The target was a histidine phosphatase family protein from Pseudomonadota.

Target sequence: MTGILFLRHGPTDWNAEGRVQGQTDVPLNDAGRRSVRTWRLPHYAADWEWHASPLQRAVETAVLLGADPAHLKLDDRLKEIDWGDWEGAILKKLRAEQGETLRRIEARGLDMAPPNGESPRQLTERLAGWLAEAAARRRDICTVCHAGVLRGAYTLATGWDMRRAAPLERGHAWAHLYTLAEDGALTPEALNIRLAASEPPSGYDR

Starting nanobody, numbered sequentially along the chain: EVQLVESGGGLVQAGGSLRLSCVASGITISSSLNAWYRQPPGNERDWVATIFPGGTIYADSVKGRFTVSRDNAKNTLYLQMNSLEPEDTATYYCWDQKGKIWGQGTLVTVSS

Backbone model:
């Protein structure tokens, strides 16, 4: 058994604008870089093996937190959910325009799927595959990823169906520690670890 | 063939300056993470500086003295090294994250 720490990338302009990002390769913004530089990982993770989504916002966050780029392990299975046709859209505007239709799609929980995108269930499946491989390495792991991946890890660990609220902070500057079994199974160990000493700047989680 | 080729190394007196170049061929560096590393004689390879599309990050030992940049039209990464000190003596390597490839290195010797 090993430890695995999940955290979300720092803020981007699309976060501040309320735009759906998905697998669109949006970089950190300057405020986001300043924010990430204030984050402190738990001391026990200082020597852990770094993994990240290959999306630049996750890679840059890992490097800002101390990952050596040459030893940072990237895997496509750690990418954000593919939001398909919704990527780039302002979420509030999308909800205003498609109202009840969007509400019905979202109510499907794990089986919600944006047009030409992937469902959270599909994300949990690719994440489970990566976890099985990661467990075989028998290393403690620090992973920089995305809100959808944080939700997927919690789903795999608890059986959450995404149809009700979960006690999981998915914003910037939060980390989540699980125990990783040899078969890739996750058990929550310490959720909602705050990485920043102060509140994040306004607009990062909007 | 995918290659990174460093140049611009040499002998320089303490307090001097050098500009290193790393020309990429067979791979495009413009949207990737690029980095400079150095290997002092008899020591491990140490990270020096990183450049992303949106910014740069430096090791504390070089901050304020070294500047990483790139020219996307020439597919070339640069390291401007100012106020050189004897402890900056090393073979300098460039790295491209997307290609997971190192250059062959260029030697910088800083004499007192």
């Amino acid at each position: 058994m090993t430890g695995i720490l999940f955290l979300r990338h720092g803020p981007t302009d699309w976060n501040a604008e309320g735009r759906v990002q998905g697998q669109t390769d949006v970089p950190l913004n300057d405020a986001g870089r300043r924010s990430v530089r204030t984050w402190r990982l738990p001391h026990y993770a200082a020597d852990w093996e770094w993994h990240a989504s290959p999306l630049q916002r996750a890679v840059e966050t890992a490097v800002l937190l101390g990952a050596d780029p040459a030893h940072l392990k990237l895997d496509d299975r750690l990418k954000e959910i593919d939001w398909g046709d919704w990527e780039g859209a302002i979420l509030k505007k999308l909800r205003a325009e498609q109202g009840e239709t969007l509400r019905r799609i979202e109510a499907r929980g794990l089986d919600m799927a944006p047009p030409n995108g992937e469902s959270p269930r599909q994300l949990t499946e690719r994440l489970a595959g990566w976890l099985a491989e990661a467990a075989a390495r028998r290393r403690d792991i620090c992973t920089v990823c995305h809100a959808g991946v944080l939700r997927g890890a919690y789903t795999l660990a608890t059986g959450w169906d995404m149809r009700r609220a979960a006690p999981l902070e998915r914003g910037h500057a939060w980390a989540h520690l699980y125990t990783l079994a040899e078969d890739g199974a996750l058990t929550p160990e310490a959720l909602n670890i705050r990485l920043a000493a102060s509140e994040p700047p306004s607009g990062y989680d909007r | 063939e995918v290659q990174l080729v460093e140049s611009g190394g040499g002998l320089v007196q303490a307090g001097g300056s050098l500009r290193l170049s790393c020309v990429a061929s067979g791979i495009t560096i413009s949207s990737s993470l690029n980095a400079w590393y150095r290997q002092p004689p008899g020591n491990e390879r140490d990270w020096v500086a990183t450049i992303f599309p949106g910014g740069t990050i430096y090791a504390d030992s070089v901050k304020g003295r070294f500047t990483v940049s790139r020219d996307n039209a020439k597919n070339t990464l640069y390291l401007q090294m100012n106020s050189l000190e004897p402890e900056d003596t090393a073979t300098y390597y460039c790295w491209d994250q997307k290609g997971k490839i190192w250059g062959q290195g260029t030697l910088v010797t800083v004499s007192s």

All structures and binding effects described here were computed, and confirming them would take experiments.

## Mutant 1

With p.Phe52Ile, p.Pro53Gln and p.Gln97Leu, the predicted affinity for the target fell sharply. Binder Phe52, in CDR2, had rested on target helix residues Val59, Glu60 and Val63, while Pro53 had grazed target Gln56 and Gln97, in CDR3, had leaned on target Leu74. The mutant had no reliable pose, and the starting nanobody remained the working design.

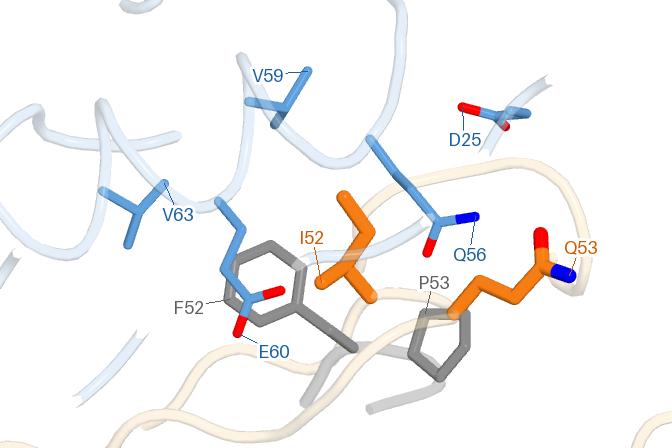
p.Phe52Ile and p.Pro53Gln near target Gln56, Val59, Glu60 and Val63, with old side chains gray, new ones orange and target residues blue. The close-ups each come from a single predicted structure, whose polar contacts are dashed; the discussion ignores those that don't recur across predictions.

## Mutant 2

The replacements p.Leu33Trp, p.Ile57Phe and p.Gln97Tyr greatly worsened computed affinity. Binder Leu33, in CDR1, had met target Pro69, and Ile57, in CDR2, had covered target Val63 and Leu64. Three bulkier aromatic side chains may have crowded the interface, although no dependable pose emerged to show this.

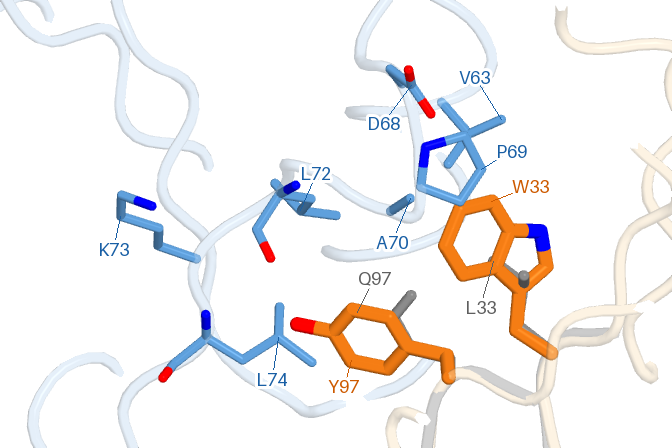
p.Gln97Tyr and p.Leu33Trp, overlaid on the earlier pose, near target Pro69 and Leu74.

## Mutant 3

Relative to the working design, p.Phe52Ala, p.Gly55Ser and p.Gln97Asn were predicted to strongly disfavor complex formation. Alanine removed the ring lying against the target helix, and asparagine shortened the side chain reaching target Leu74; binder Gly55 had only brushed target Arg33. Lost packing was a plausible cause, but the mutant's position was uncertain.

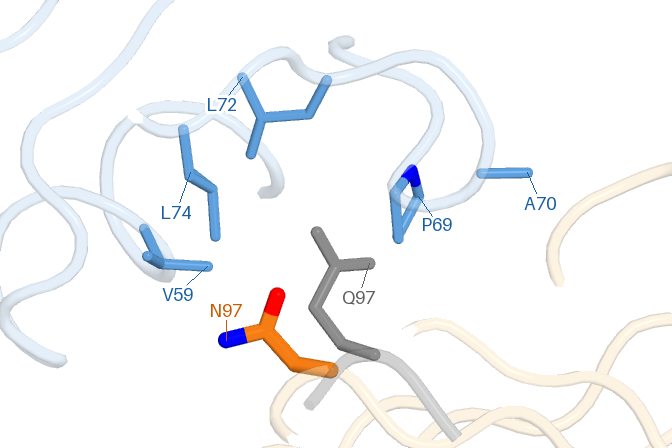
p.Gln97Asn near target Ala70, Leu72 and Leu74.

## Mutant 4

The form carrying p.Ser31Asn, p.Pro53Arg and p.Gln97Asn was predicted to grip the target less tightly. Binder Ser31, in CDR1, and Pro53 had made little or no contact, leaving the packing of Gln97 against target Leu74 as the main interaction at stake. Without a trustworthy pose, the loss could not be assigned to one replacement.

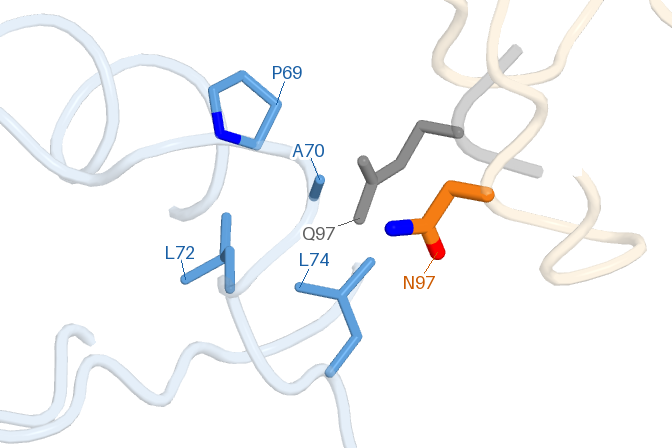
p.Gln97Asn beside target Pro69, Ala70, Leu72 and Leu74.

## Mutant 5

With p.Thr50Asp, p.Gly54Ser and p.Ile57Ala, the modelled grip was much looser than before. In CDR2, binder Thr50 had skimmed target Val63 and Pro69, and the Gly54 backbone had hydrogen-bonded to target Arg33. Adding charge beside nonpolar residues and trimming Ile57 could both have been costly, though no reliable complex was obtained.

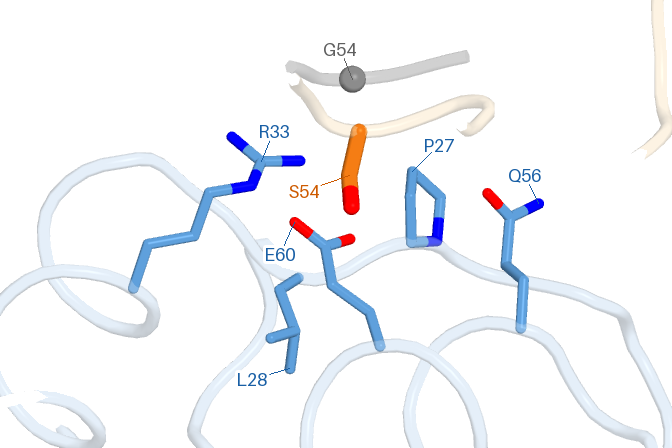
p.Gly54Ser, overlaid on the earlier pose, near target Arg33, Gln56 and Glu60.

## Mutant 6

Against the working design, p.Leu33Gln, p.Thr56Lys and p.Ile57Glu lowered predicted affinity substantially. Polar side chains replaced two hydrophobic ones that had met target Pro69, Val63 and Leu64. Lysine also added positive charge where binder Thr56 had grazed target Arg37. Either mismatch might have explained why the mutant found no settled pose.

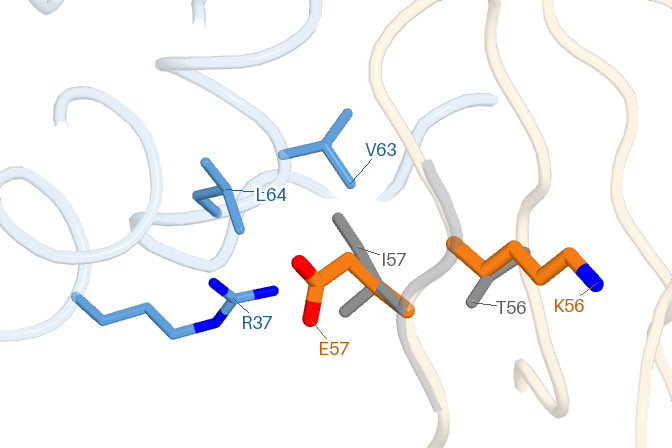
p.Ile57Glu and p.Thr56Lys, overlaid on the earlier pose, near target Arg37, Val63 and Leu64.

## Mutant 7

With p.Phe52Tyr alone, predicted affinity fell steeply. The mutant could not be placed reliably, although it only added a hydroxyl to the ring lying on target Val59, Glu60 and Val63. In that arrangement, the hydroxyl may have lacked room or a hydrogen-bonding partner.

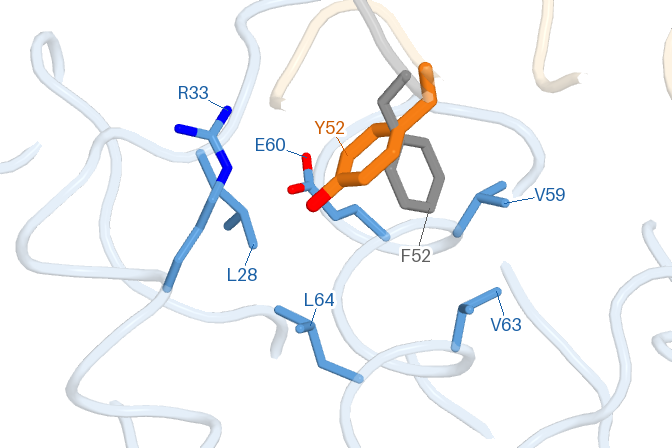
p.Phe52Tyr, overlaid on the earlier pose, near target Val59, Glu60 and Val63.

## Mutant 8

The replacements p.Pro53Lys, p.Gly54Thr and p.Gly55Thr greatly improved computed affinity, and this mutant became the working design. These CDR2 positions had offered only a backbone hydrogen bond to target Arg33 and glancing contacts. Binder Lys53 now formed a salt bridge with target Asp25, packed against Asp25 and Gln56, and hydrogen-bonded to the target Pro54 backbone. Both threonines bonded to target Gln56 through backbone and side chain, and Thr55 also touched target Glu60.

Neighboring contacts shifted as well. Binder Phe52 left target Glu60 and Val63 and gained Gln56, Ile57 gained target Glu60, framework Trp47 gained target Val63, and Leu33 lost target Pro69. The polar network probably anchored the loop, but the three contributions were not separated.

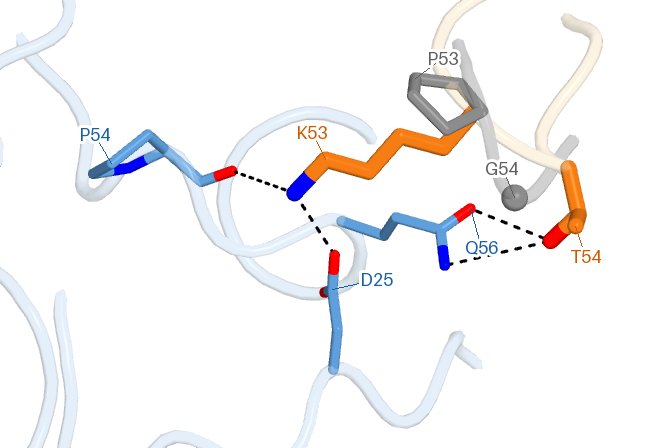
p.Pro53Lys and p.Gly54Thr near target Asp25, Pro54 and Gln56, with the old binder overlaid on the new pose.

## Mutant 9

Relative to the new working design, p.Thr54Leu was predicted to disfavor complex formation. Binder Leu54 kept the backbone hydrogen bond to target Gln56 but lost the side-chain bond. This suggested that the threonine hydroxyl suited the target's amide better than added hydrophobic bulk did.

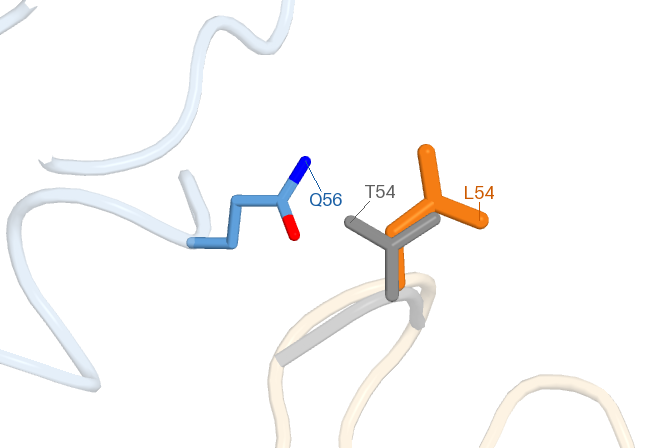
p.Thr54Leu beside target Gln56.

## Mutant 10

The p.Ile57Leu form of the binder was expected to hold the target less tightly. Leucine touched the same target residues, Glu60, Val63 and Leu64, so the contacts did not explain the decline. The branching of isoleucine may simply have fitted the helix better.

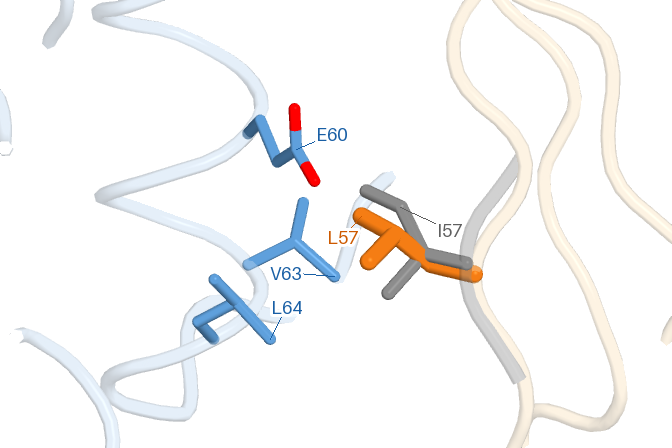
p.Ile57Leu against target Glu60, Val63 and Leu64.

## Mutant 11

The p.Phe52Ser mutant's predicted grip was far looser than the working design's. Binder Phe52 had spanned target Pro54, Gln56 and Val59, a surface that serine was presumably too small and polar to cover. No dependable pose remained.

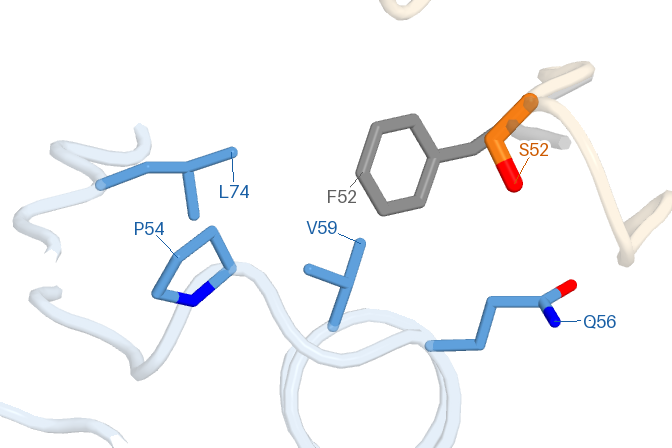
p.Phe52Ser, overlaid on the earlier pose, near target Pro54, Gln56 and Val59.

## Mutant 12

With the working design as the baseline, p.Thr50Asp markedly lowered computed affinity. Binder Thr50 had only brushed target Pro69, yet the mutant could not be positioned with confidence. A carboxylate there may have lost its surrounding water without finding a partner, a penalty that even a lightly contacting position can impose.

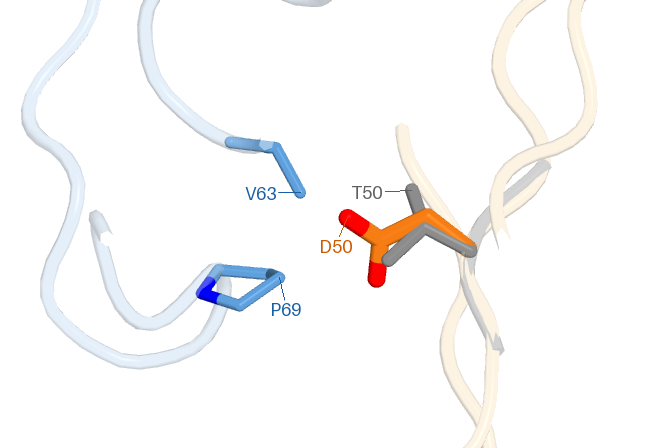
p.Thr50Asp, overlaid on the earlier pose, near target Val63 and Pro69.

## Mutant 13

With p.Thr55Pro, p.Thr56Gln and p.Ile57Val, predicted affinity dropped sharply. Binder Pro55, having neither a hydroxyl nor a backbone NH, still touched target Glu60 but made neither bond to target Gln56. Binder position 56 lost its faint contact with Glu60, and the shorter Val57 retained only target Val63. New packing between binder Thr50 and target Pro69 apparently did not compensate.

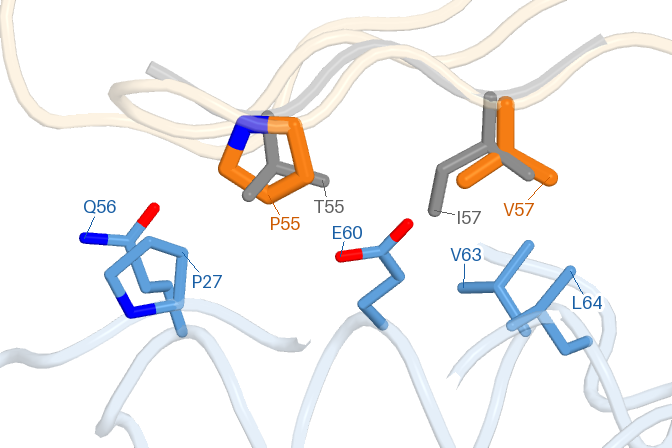
p.Thr55Pro and p.Ile57Val near target Gln56, Glu60, Val63 and Leu64.

## Mutant 14

The replacement p.Phe52Tyr improved computed affinity and was carried into the working design. The ring stayed against target Pro54, Gln56 and Val59, while its hydroxyl added a hydrogen bond to the target Pro54 backbone. The same replacement had been strongly unfavorable in mutant 7, so the remodelled CDR2 had probably brought the ring within reach of a partner for that hydroxyl.

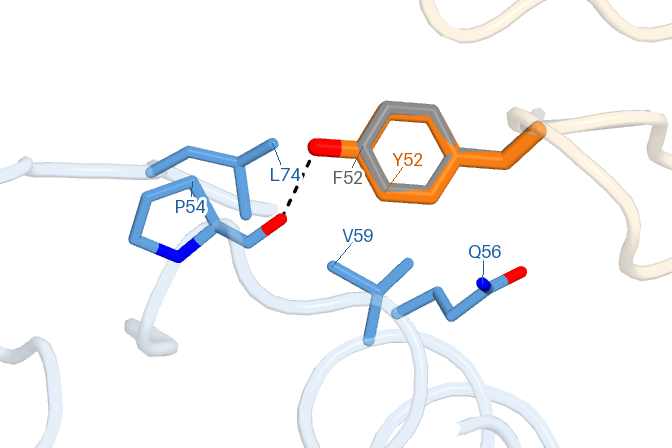
p.Phe52Tyr against target Pro54, Gln56 and Val59.

## Mutant 15

Relative to the updated working design, p.Thr50Val, p.Tyr52Leu and p.Thr55Asp were predicted to greatly disfavor complex formation. Binder Leu52 packed against target Gln56, Val59 and Glu60 but lost target Pro54. Asp55 exchanged the bonds to target Gln56 for a salt bridge with target Arg33, while lying near the like charge of target Glu60.

Binder Lys53 also lost its salt bridge and hydrogen bond, and framework Tyr37 lost its packing with target Ala70. These losses seemingly outweighed new contacts from binder Val50 and Trp95 to target Pro69, and from Leu33 to target Val59.

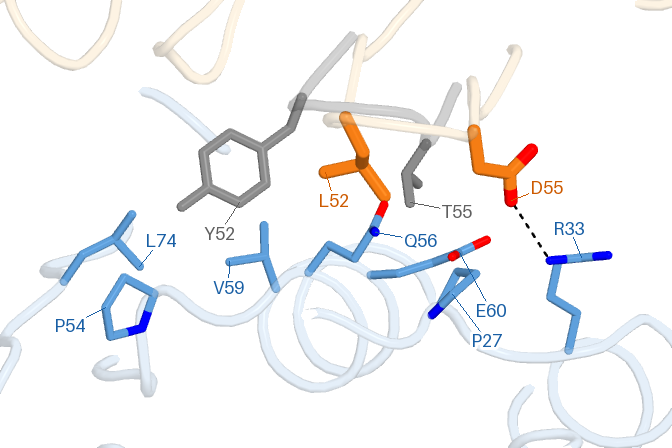
p.Tyr52Leu and p.Thr55Asp near target Arg33, Pro54, Gln56, Val59 and Glu60.

## Mutant 16

The form bearing p.Thr54Ser, p.Thr55Gly and p.Thr56Asn was predicted to grip the target much less tightly. Binder Ser54 preserved both hydrogen bonds to target Gln56, and Asn56 grazed target Glu60 as threonine had. Gly55 lost both bonds and its packing against Glu60, making it the likeliest cause, although it was not tested alone.

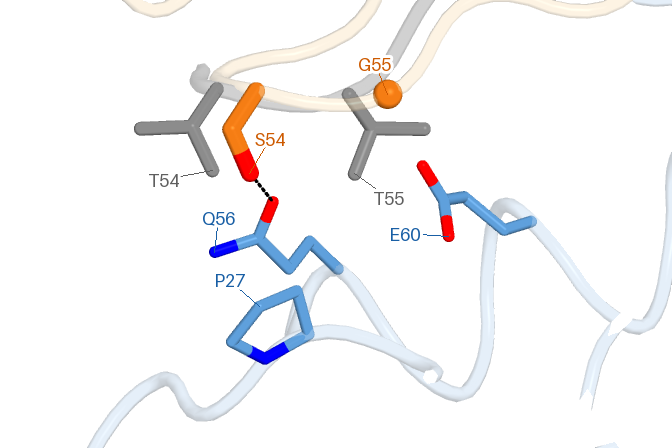
p.Thr54Ser and p.Thr55Gly near target Pro27, Gln56 and Glu60.

## Mutant 17

With p.Thr54Gln, p.Trp95Asn and p.Gln97Ile, the modelled grip was far looser than before. Binder Gln54 made neither bond to target Gln56, and neighboring Thr55 lost its backbone bond. In CDR3, Asn95 merely grazed target Ala70, where tryptophan had packed. Ile97 touched target Leu72 but lacked glutamine's hydrogen bond to that residue's backbone and its contact with target Leu74. Both loops may therefore have contributed.

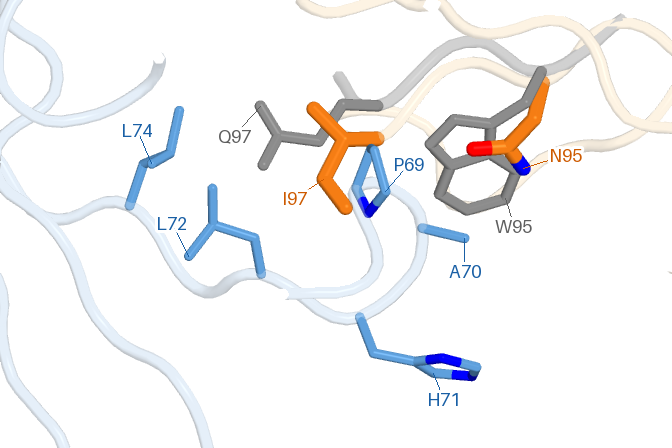
p.Gln97Ile and p.Trp95Asn near target Ala70, Leu72 and Leu74.

## Mutant 18

Against the working design, p.Tyr52Asn lowered predicted affinity substantially and left no reliable pose. Asparagine could still donate hydrogen bonds, but probably lacked the reach to engage the target Pro54 backbone and the ring surface to cover target Gln56 and Val59.

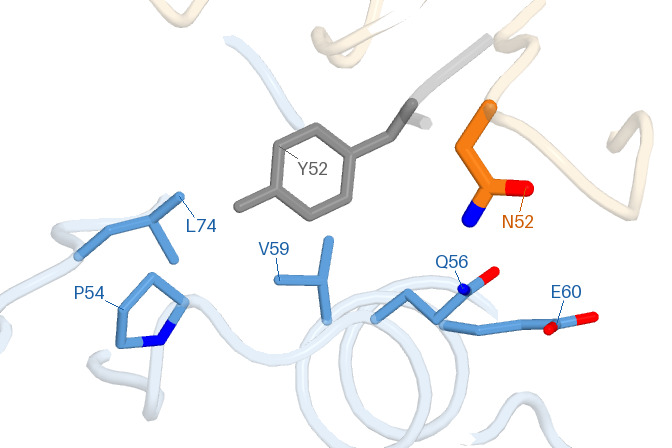
p.Tyr52Asn near target Pro54, Gln56 and Val59.

## The resulting design

Mutant 14 was the best overall, combining p.Phe52Tyr, p.Pro53Lys, p.Gly54Thr and p.Gly55Thr. Its interface was modelled with confidence, and its predicted affinity far exceeded that of the starting nanobody.

Final sequence: EVQLVESGGGLVQAGGSLRLSCVASGITISSSLNAWYRQPPGNERDWVATIYKTTTIYADSVKGRFTVSRDNAKNTLYLQMNSLEPEDTATYYCWDQKGKIWGQGTLVTVSS

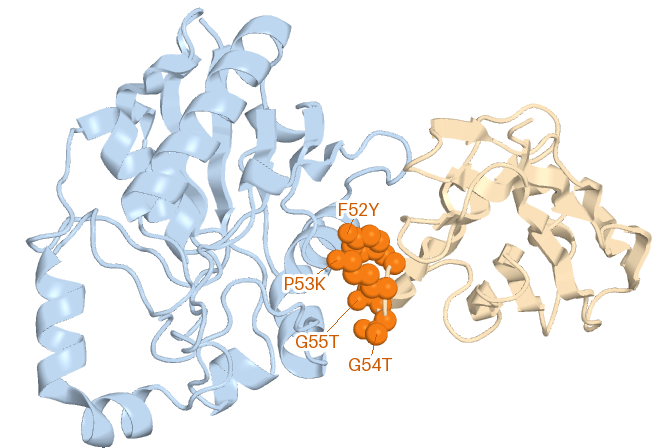
The whole final complex, with the target pale blue, the binder pale orange and side chains differing from the start as orange spheres.

The predictions favored a CDR2 built around target Gln56. This meant lysine at binder position 53 to pair with target Asp25, and small hydroxyl-bearing threonines at 54 and 55 to bond with Gln56. Position 52 called for an aromatic ring, with tyrosine preferred only in the remodelled loop, and position 57 for isoleucine over target Val63 and Leu64.

A second patch, spanning target Asp68 to Leu74, was held by binder Gln97 and the aromatic residues Tyr37, Trp47, Trp95 and Trp102. The three framework aromatics were never varied, and the two CDR3 residues changed only in combinations, so their individual importance remained uncertain.

The predictions argued against aspartate at binder position 50, small polar residues at 52, and leucine at 54 or 57. Combinations that broke the hydrogen bonds to target Gln56 were also disfavored, even when they added packing or a salt bridge elsewhere.